Engineer: The target is an alkyl sulfatase dimerisation domain-containing protein from Euryarchaeota: MSLKLNIWATGIKYQNVREGMTMVTEVITSEHKFTKMNPNVECALRDAQNCKMAGDYQLALNLYNDIISNDPSNARALHHKANVLDLMGNHTEAIRCYDSALECDPYDAEIWYNRGMTLRKIGQHEEGLENIKKGISLAMGDL

The starting minibinder is: MSEREKLEKRLETLDKFRQKLREVFHSVVRKAGEYSEEKLVKKLEEIWEIYKEIKSAADKVVEKLEKL

Predicted complex (target, then binder):
Amino acid sequence: MSLKLNIWATGIKYQNVREGMTMVTEVITSEHKFTKMNPNVECALRDAQNCKMAGDYQLALNLYNDIISNDPSNARALHHKANVLDLMGNHTEAIRCYDSALECDPYDAEIWYNRGMTLRKIGQHEEGLENIKKGISLAMGDL
Amino acid sequence: MSEREKLEKRLETLDKFRQKLREVFHSVVRKAGEYSEEKLVKKLEEIWEIYKEIKSAADKVVEKLEKL
Repeated sequence: MSLKLNIWATGIKYQNVREGMTMVTEVITSEHKFTKMNPNVECALRDAQNCKMAGDYQLALNLYNDIISNDPSNARALHHKANVLDLMGNHTEAIRCYDSALECDPYDAEIWYNRGMTLRKIGQHEEGLENIKKGISLAMGDL
Repeated sequence: MSEREKLEKRLETLDKFRQKLREVFHSVVRKAGEYSEEKLVKKLEEIWEIYKEIKSAADKVVEKLEKL
């Protein structure tokens, strides 16, 4: 049976990049040290995502672990860590991390879907499909 | 958020699912020589089943968007 690929139109997203440069120059030249300050979680998540996109998976993991050490129930950090573990081929560890994320946010469609996709990679096809369908159902909402 | 914005976000999420599935499909095709024919067929059938679920959900969201 032949498989048909790809029909989805390319989305076009445009930007507005001004002002994202906030205080970057001051930070770069500052000798400011982190000494018992609570880091901005959104900034830390963005930094970890940038490392992941650059292919620096171990650095991304380190950054996510720092976030989780300060907030063990941060579902976004746990979910993103699991995604990096999956990219690295550490599927069993990824699944454990998805489970931790689901304990914090059991209704996140993407966590369910991604956990299901990882389960398939380790041969858990039936459970994987159930998780994938759960994610799809949650993404649809109350339709 | 408006009802339209909620539905559009749901469609974006389903599109992310489709893109991830597409990556899996390409990986299976790239590794096709490593599988027996029976195993390859089963992998492709699973991908196809997942795709149908995503499409069915997306079609329902689109239908509701069209009624707004």

Analyst: All structures and binding effects here are predicted, not measured.

Engineer: The first step changes binder Glu46 to Lys and Ile54 to Leu. Glu46 forms a salt bridge with target Arg120 and a hydrogen bond to His125, while Ile54 lies against target Tyr113 and Ile136. What happens?

Analyst: Computed binding goes down sharply, leaving no reliable placement for the binder. Lysine may repel Arg120, though Leu54 could share the blame. We keep the starting sequence.

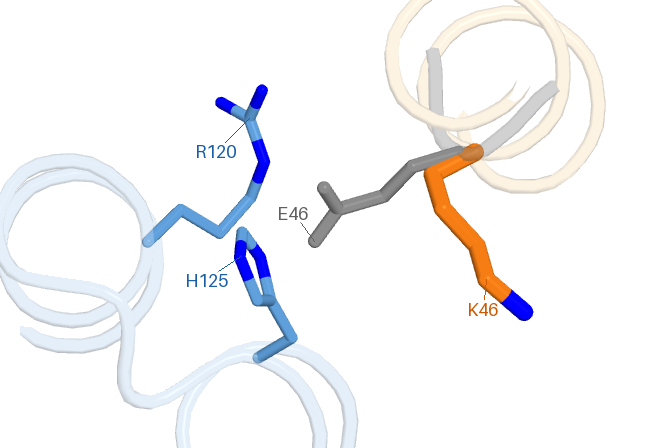
Glu46 to Lys, overlaid on the earlier pose near target Arg120 and His125, with the old side chain gray, the new orange and target residues blue. Dashes in these pictures mark polar contacts in a single prediction; the discussion ignores those that don't recur across predictions.

Engineer: What about Arg10 to His with Tyr51 to Trp? Arg10 lies along target Ala139, Met140 and Gly141, hydrogen bonding to the Met140 backbone. Tyr51 has no consistent partner.

Analyst: That is a predicted loss, with an uncertain binding position, so both are dropped. Histidine may be too short to reach that backbone, or tryptophan too bulky.

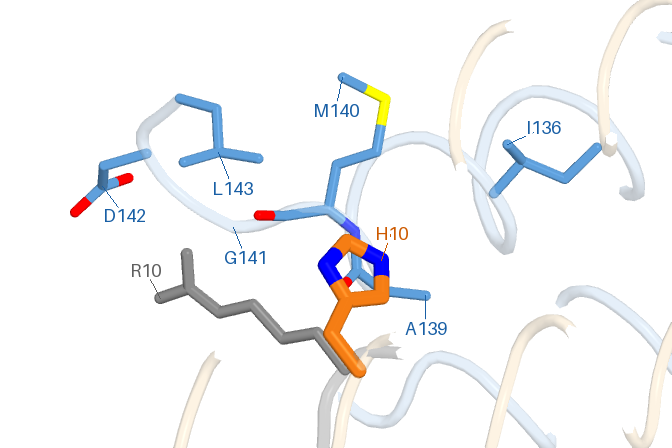
Arg10 to His, overlaid on the earlier pose near target Ala139, Met140 and Gly141.

Engineer: And Phe25 to Tyr, where the first-helix phenylalanine makes no lasting target contact?

Analyst: A large predicted gain makes this the parent sequence. Tyr25 only grazes target Leu5, but the binder repositions and its Tyr51 meets target Trp8. The hydroxyl may favor this arrangement, though no hydrogen bond explains it.

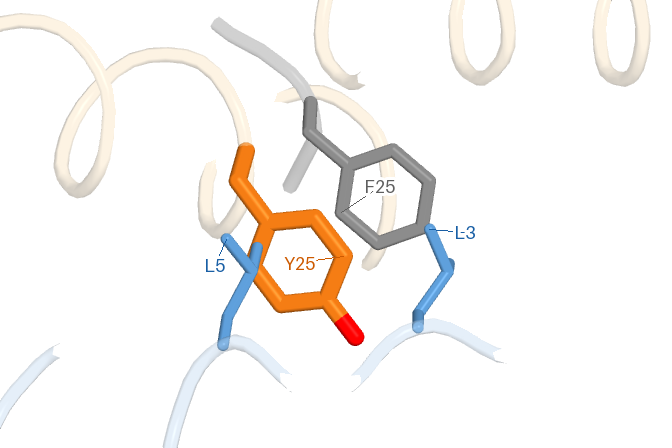
Phe25 to Tyr beside target Leu3 and Leu5.

Engineer: Next, Tyr51 to Val and Lys64 to Gln, both in the second helix. They touch target Trp8 and Leu143, respectively.

Analyst: The pair is predicted to destabilize the complex and is discarded. Val51 just brushes target Thr10, Gln64 has no partner, and the binder moves, breaking its Glu46 bridge to target Arg120. Either shorter side chain may offer too little surface.

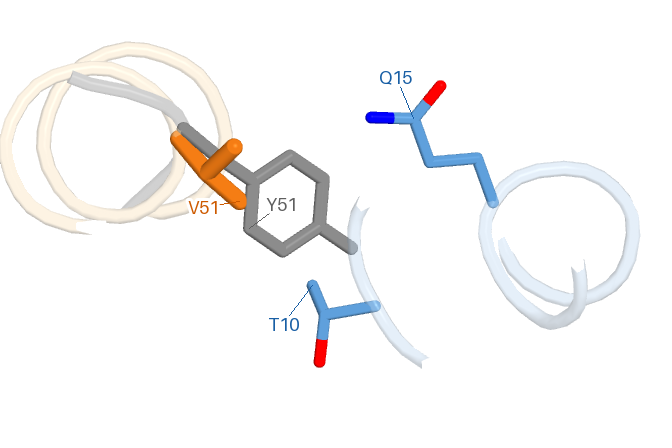
Tyr51 to Val near target Thr10 and Gln15, with the old binder overlaid on the new pose.

Engineer: How does Glu12 to Asp fare? The glutamate rests against target Met21.

Analyst: Computed binding falls steeply, so Glu12 stays. Aspartate forms a salt bridge with target Arg18, but the binder is displaced. The shorter, less helix-friendly residue may sacrifice more fit than the bridge repays.

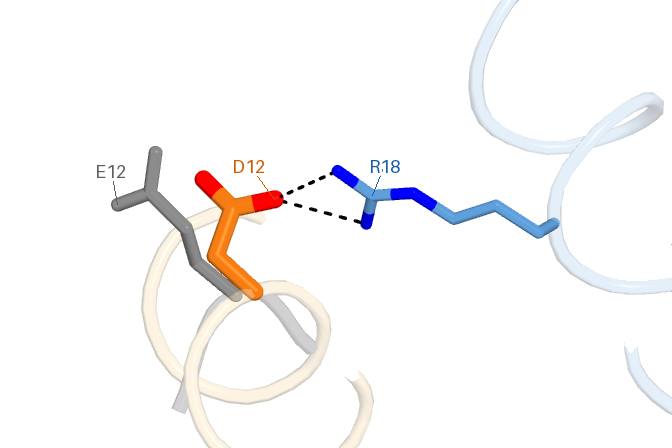
Glu12 to Asp near target Arg18, with the old binder overlaid on the new pose.

Engineer: Consider Tyr25 to Val with Glu45 to Tyr. Tyr25 skims target Leu5, and Glu45 has no regular contact.

Analyst: The predicted loss is large, no dependable arrangement emerges, and neither is kept. Valine removes the ring and suits helices poorly, but its effect cannot be separated from that of Tyr45.

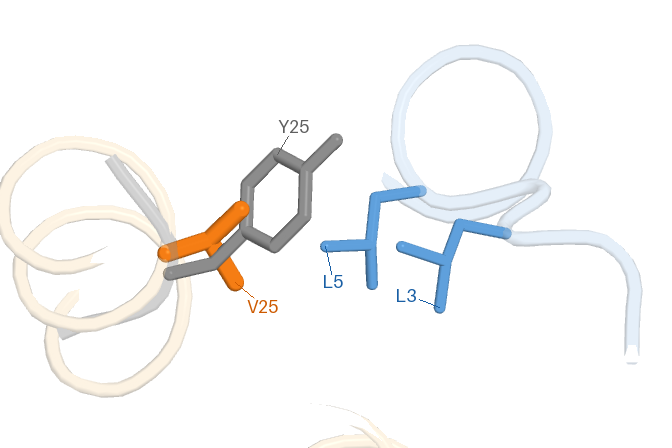
Tyr25 to Val, overlaid on the earlier pose near target Leu3 and Leu5.

Engineer: What does Asp15 to Glu do? The aspartate has no stable target partner.

Analyst: Computed binding goes up, and Glu15 joins the parent sequence. It reaches target Arg18, probably because the longer side chain brings its negative charge closer. Binder Glu46 also settles against target His125, while Tyr51 leaves target Trp8.

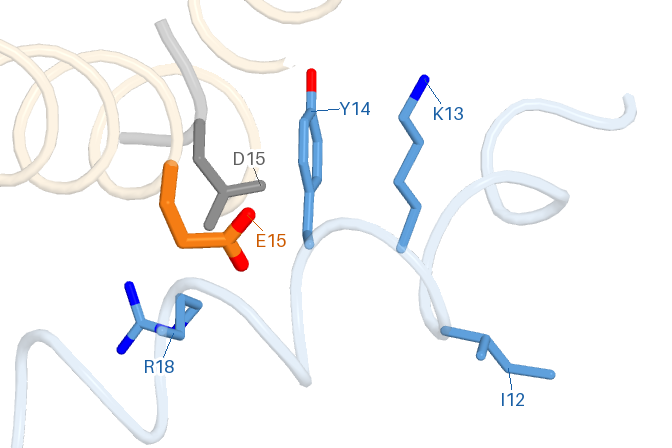
Asp15 to Glu near target Tyr14 and Arg18.

Engineer: Now Ala57 to Val and Lys60 to Ile. Ala57 sits against target Met140, which Lys60 lightly touches.

Analyst: They are predicted to destabilize the complex severely, leaving its geometry unclear, so both go. These beta-branched residues may crowd Met140 or weaken the second helix.

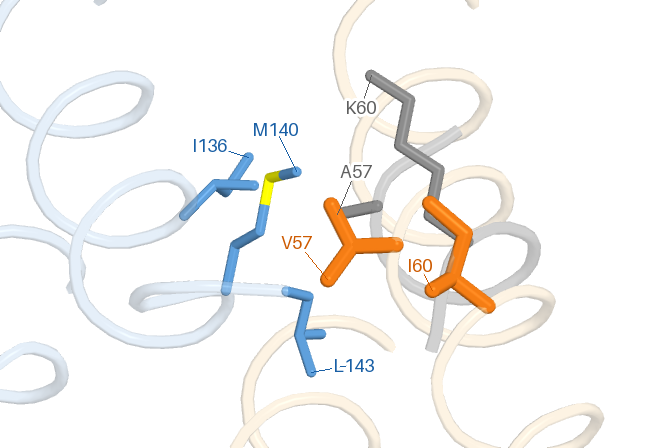
Ala57 to Val and Lys60 to Ile near target Ile136, Met140 and Leu143.

Engineer: And Tyr25 to Phe, now that the tyrosine contacts target Ile7?

Analyst: Tyr25 stays, because the reversal brings a large predicted loss. Phe25 loses hold of the target and the binder moves, although its Val61 and Lys64 meet target Leu143. The hydroxyl again appears to matter for positioning.

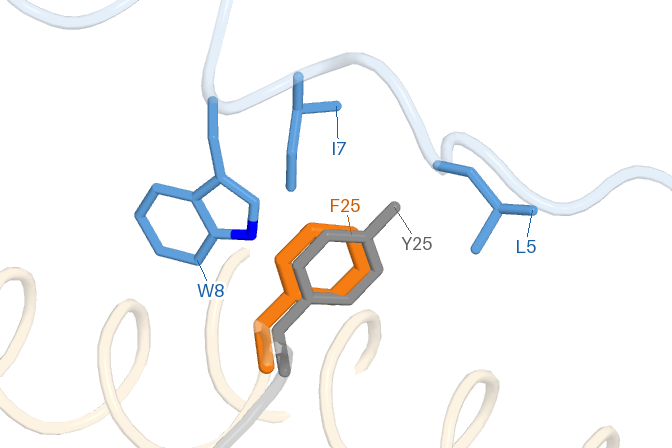
Tyr25 to Phe near target Leu5, Ile7 and Trp8.

Engineer: The next step is binder Leu7 to Thr, at a position without persistent target contact.

Analyst: Computed binding goes down, so leucine remains. Threonine finds no partner either, yet the binder shifts and its Glu46 no longer nestles against target His125. The cause may be indirect, since threonine supports a helix less well.

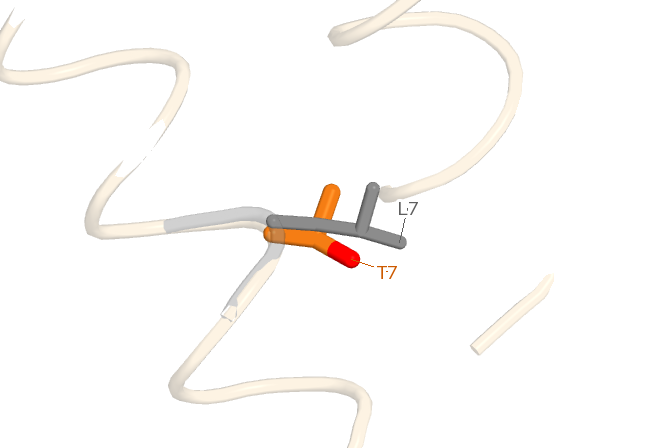
Leu7 to Thr, with the old binder overlaid on the new pose and no target residue close enough to draw.

Engineer: What about Arg22 to Lys with Lys42 to Phe? Arg22 leans on target Trp8, and Lys42 has no settled contact.

Analyst: The pair is predicted to stabilize the complex and enters the parent sequence. Lys22 retains Trp8, binder Tyr25 joins it there, and Phe42 meets target His125, though some first-helix contacts with target Ala139 lapse. The added ring contacts may help, but neither mutation earns the credit alone.

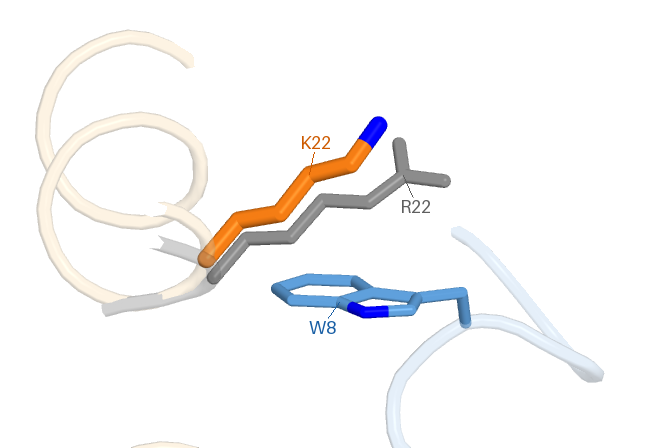
Arg22 to Lys beside target Trp8.

Engineer: Then Phe42 to Tyr, at that contact with target His125?

Analyst: We keep Phe42, as tyrosine gives a predicted loss. It still touches His125, but the binder resettles, separating its Leu44 from target Leu5 and Val61 from target Met140. The hydroxyl may be awkward to accommodate here.

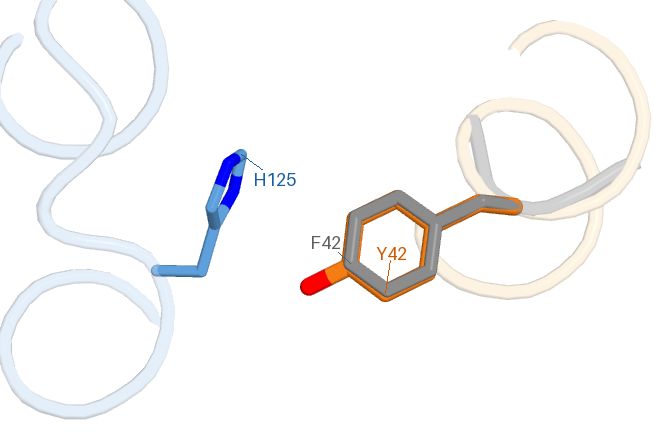
Phe42 to Tyr beside target His125, with the old binder overlaid on the new pose.

Engineer: Take Lys22 to Arg with Phe42 to Glu. The current residues contact target Trp8 and His125, respectively.

Analyst: Computed binding is essentially unchanged, and the parent sequence stands. Arg22 keeps Trp8, while Glu42 hardly reaches His125 in a shifted complex. A ring at position 42 therefore seems dispensable, at least alongside Arg22.

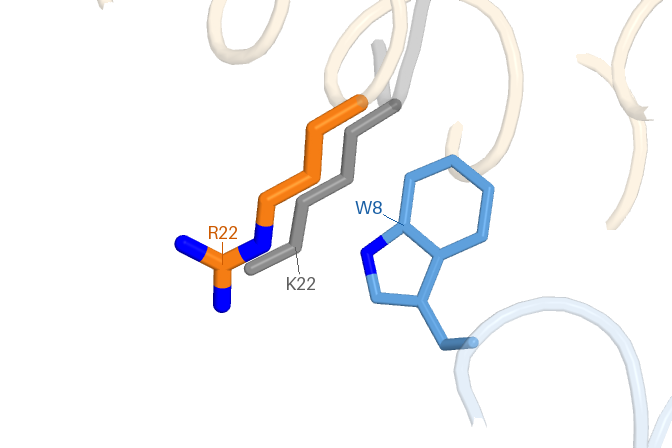
Lys22 to Arg beside target Trp8.

Engineer: How about Glu53 to Asp? The glutamate forms a salt bridge with target Lys133.

Analyst: There is no clear predicted change, so it is not adopted. Aspartate loses the bridge and only grazes target Lys133 and Ile136. As the binder adjusts, its Glu8 meets target Met21 and Arg10 meets target Ala139 and Gly141, perhaps compensating.

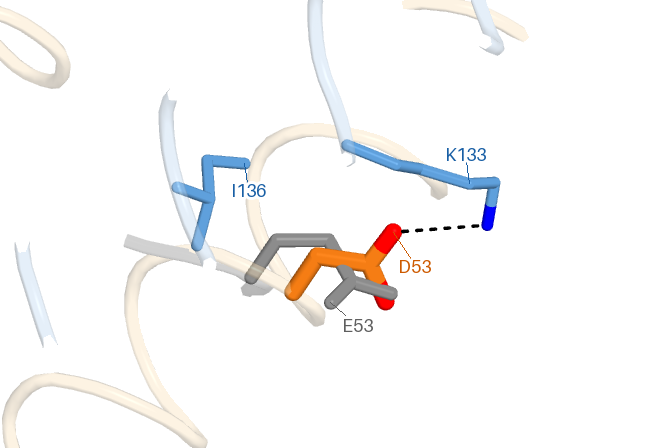
Glu53 to Asp near target Lys133 and Ile136.

Engineer: Suppose Glu53 to Asp comes with Lys20 to Asn. Glu53 bridges to target Lys133, while Lys20 touches target Tyr113 and hydrogen bonds to Asn114.

Analyst: Computed binding rises, and both enter the parent sequence. Asn20 lies against Tyr113 and hydrogen bonds to it, while Asp53 again makes only glancing contact. Since Asp53 alone is neutral, Asn20 probably drives the gain, its short amide suiting the tyrosine.

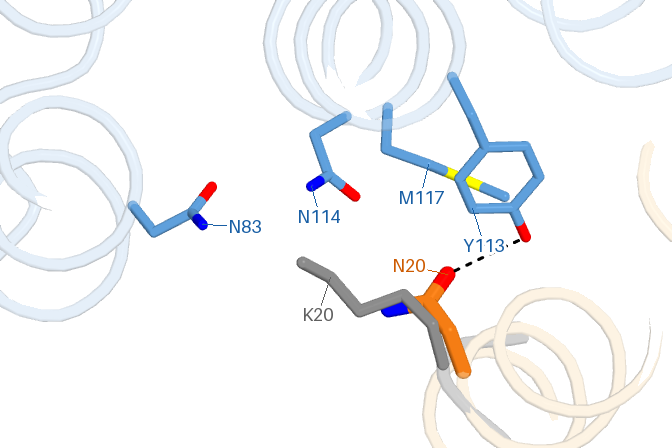
Lys20 to Asn near target Tyr113, Asn114 and Met117.

Engineer: Next come Arg10 to Lys and Trp48 to Glu. Arg10 follows target Ala139 to Gly141, hydrogen bonding to the Met140 and Asp142 backbones. Trp48 covers target Leu5 and Ile7.

Analyst: Computed binding holds roughly level, so neither is retained. Lys10 preserves the Met140 hydrogen bond and reaches target Leu143, suggesting that another long, positive residue can serve. Glu48 merely brushes target Lys4, and several first-helix contacts disappear. The contacts do not explain why this costs so little.

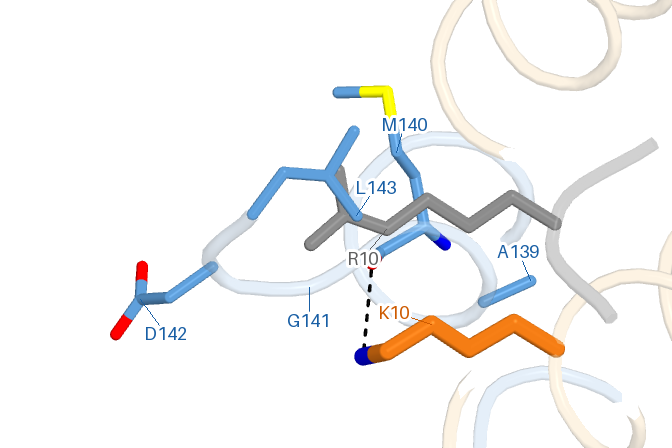
Arg10 to Lys beside target Ala139 through Leu143.

Engineer: And Leu11 to Gln, where the leucine rests on target Val17?

Analyst: It is predicted to destabilize the complex greatly, so Leu11 stays. Gln11 loses that contact, and the binder moves: its Glu8, Glu15 and Arg18 leave target Met21, Arg18 and Tyr14, respectively. A polar amide probably cannot replace the hydrophobic fit that holds this stretch in place.

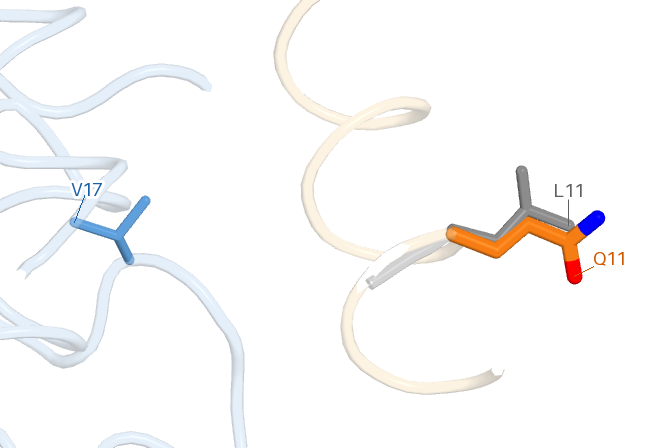
Leu11 to Gln beside target Val17.

Engineer: Which design is best overall?

Analyst: The one carrying Asp15 to Glu, Lys20 to Asn, Arg22 to Lys, Phe25 to Tyr, Lys42 to Phe and Glu53 to Asp. It has a confidently modelled interface and a large predicted gain over the start: MSEREKLEKRLETLEKFRQNLKEVYHSVVRKAGEYSEEKLVFKLEEIWEIYKDIKSAADKVVEKLEKL

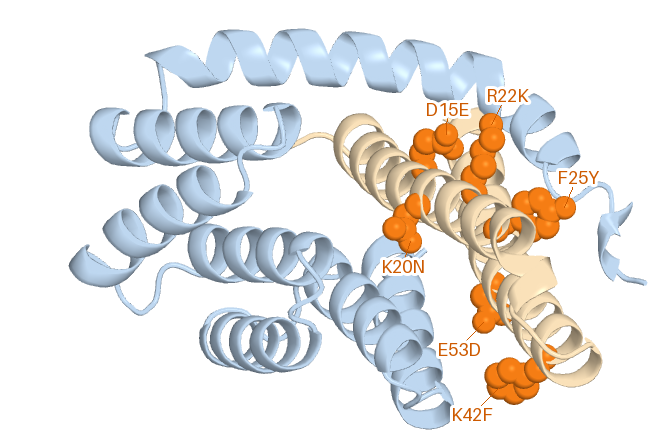
The final complex, with the target pale blue, the binder pale orange and side chains differing from the start as orange spheres.

Engineer: What does this target want from a binder?

Analyst: In the first helix, the predictions favor hydrophobic Leu11 against target Val17, Glu15 reaching target Arg18, Asn20 bonding to target Tyr113, and Tyr25 beside target Trp8. They also favor glutamate at position 12, leucine at 7 and a long, positive residue at 10 for the target's Met140 backbone. Binder Phe17 lies among target Tyr113, Ile136 and Ala139, though it is never varied.

In the second helix, the model places acidic Glu46 by target Arg120 and His125, Tyr51 by target Ile7 and Thr10, hydrophobic Ile50 and Ile54 by target Ile132 and Ile136, and small Ala57 against target Met140. Support for these is less direct, coming from contacts or paired mutations. Positions 22, 48 and 53 appear more tolerant.

The predictions argue against shortening the acids at 12 and 15, putting a polar residue at 7 or 11, removing the hydroxyl at 25 or adding one to Phe42. More tentatively, they discourage a positive charge at 46 and beta-branched residues at 57 and 60.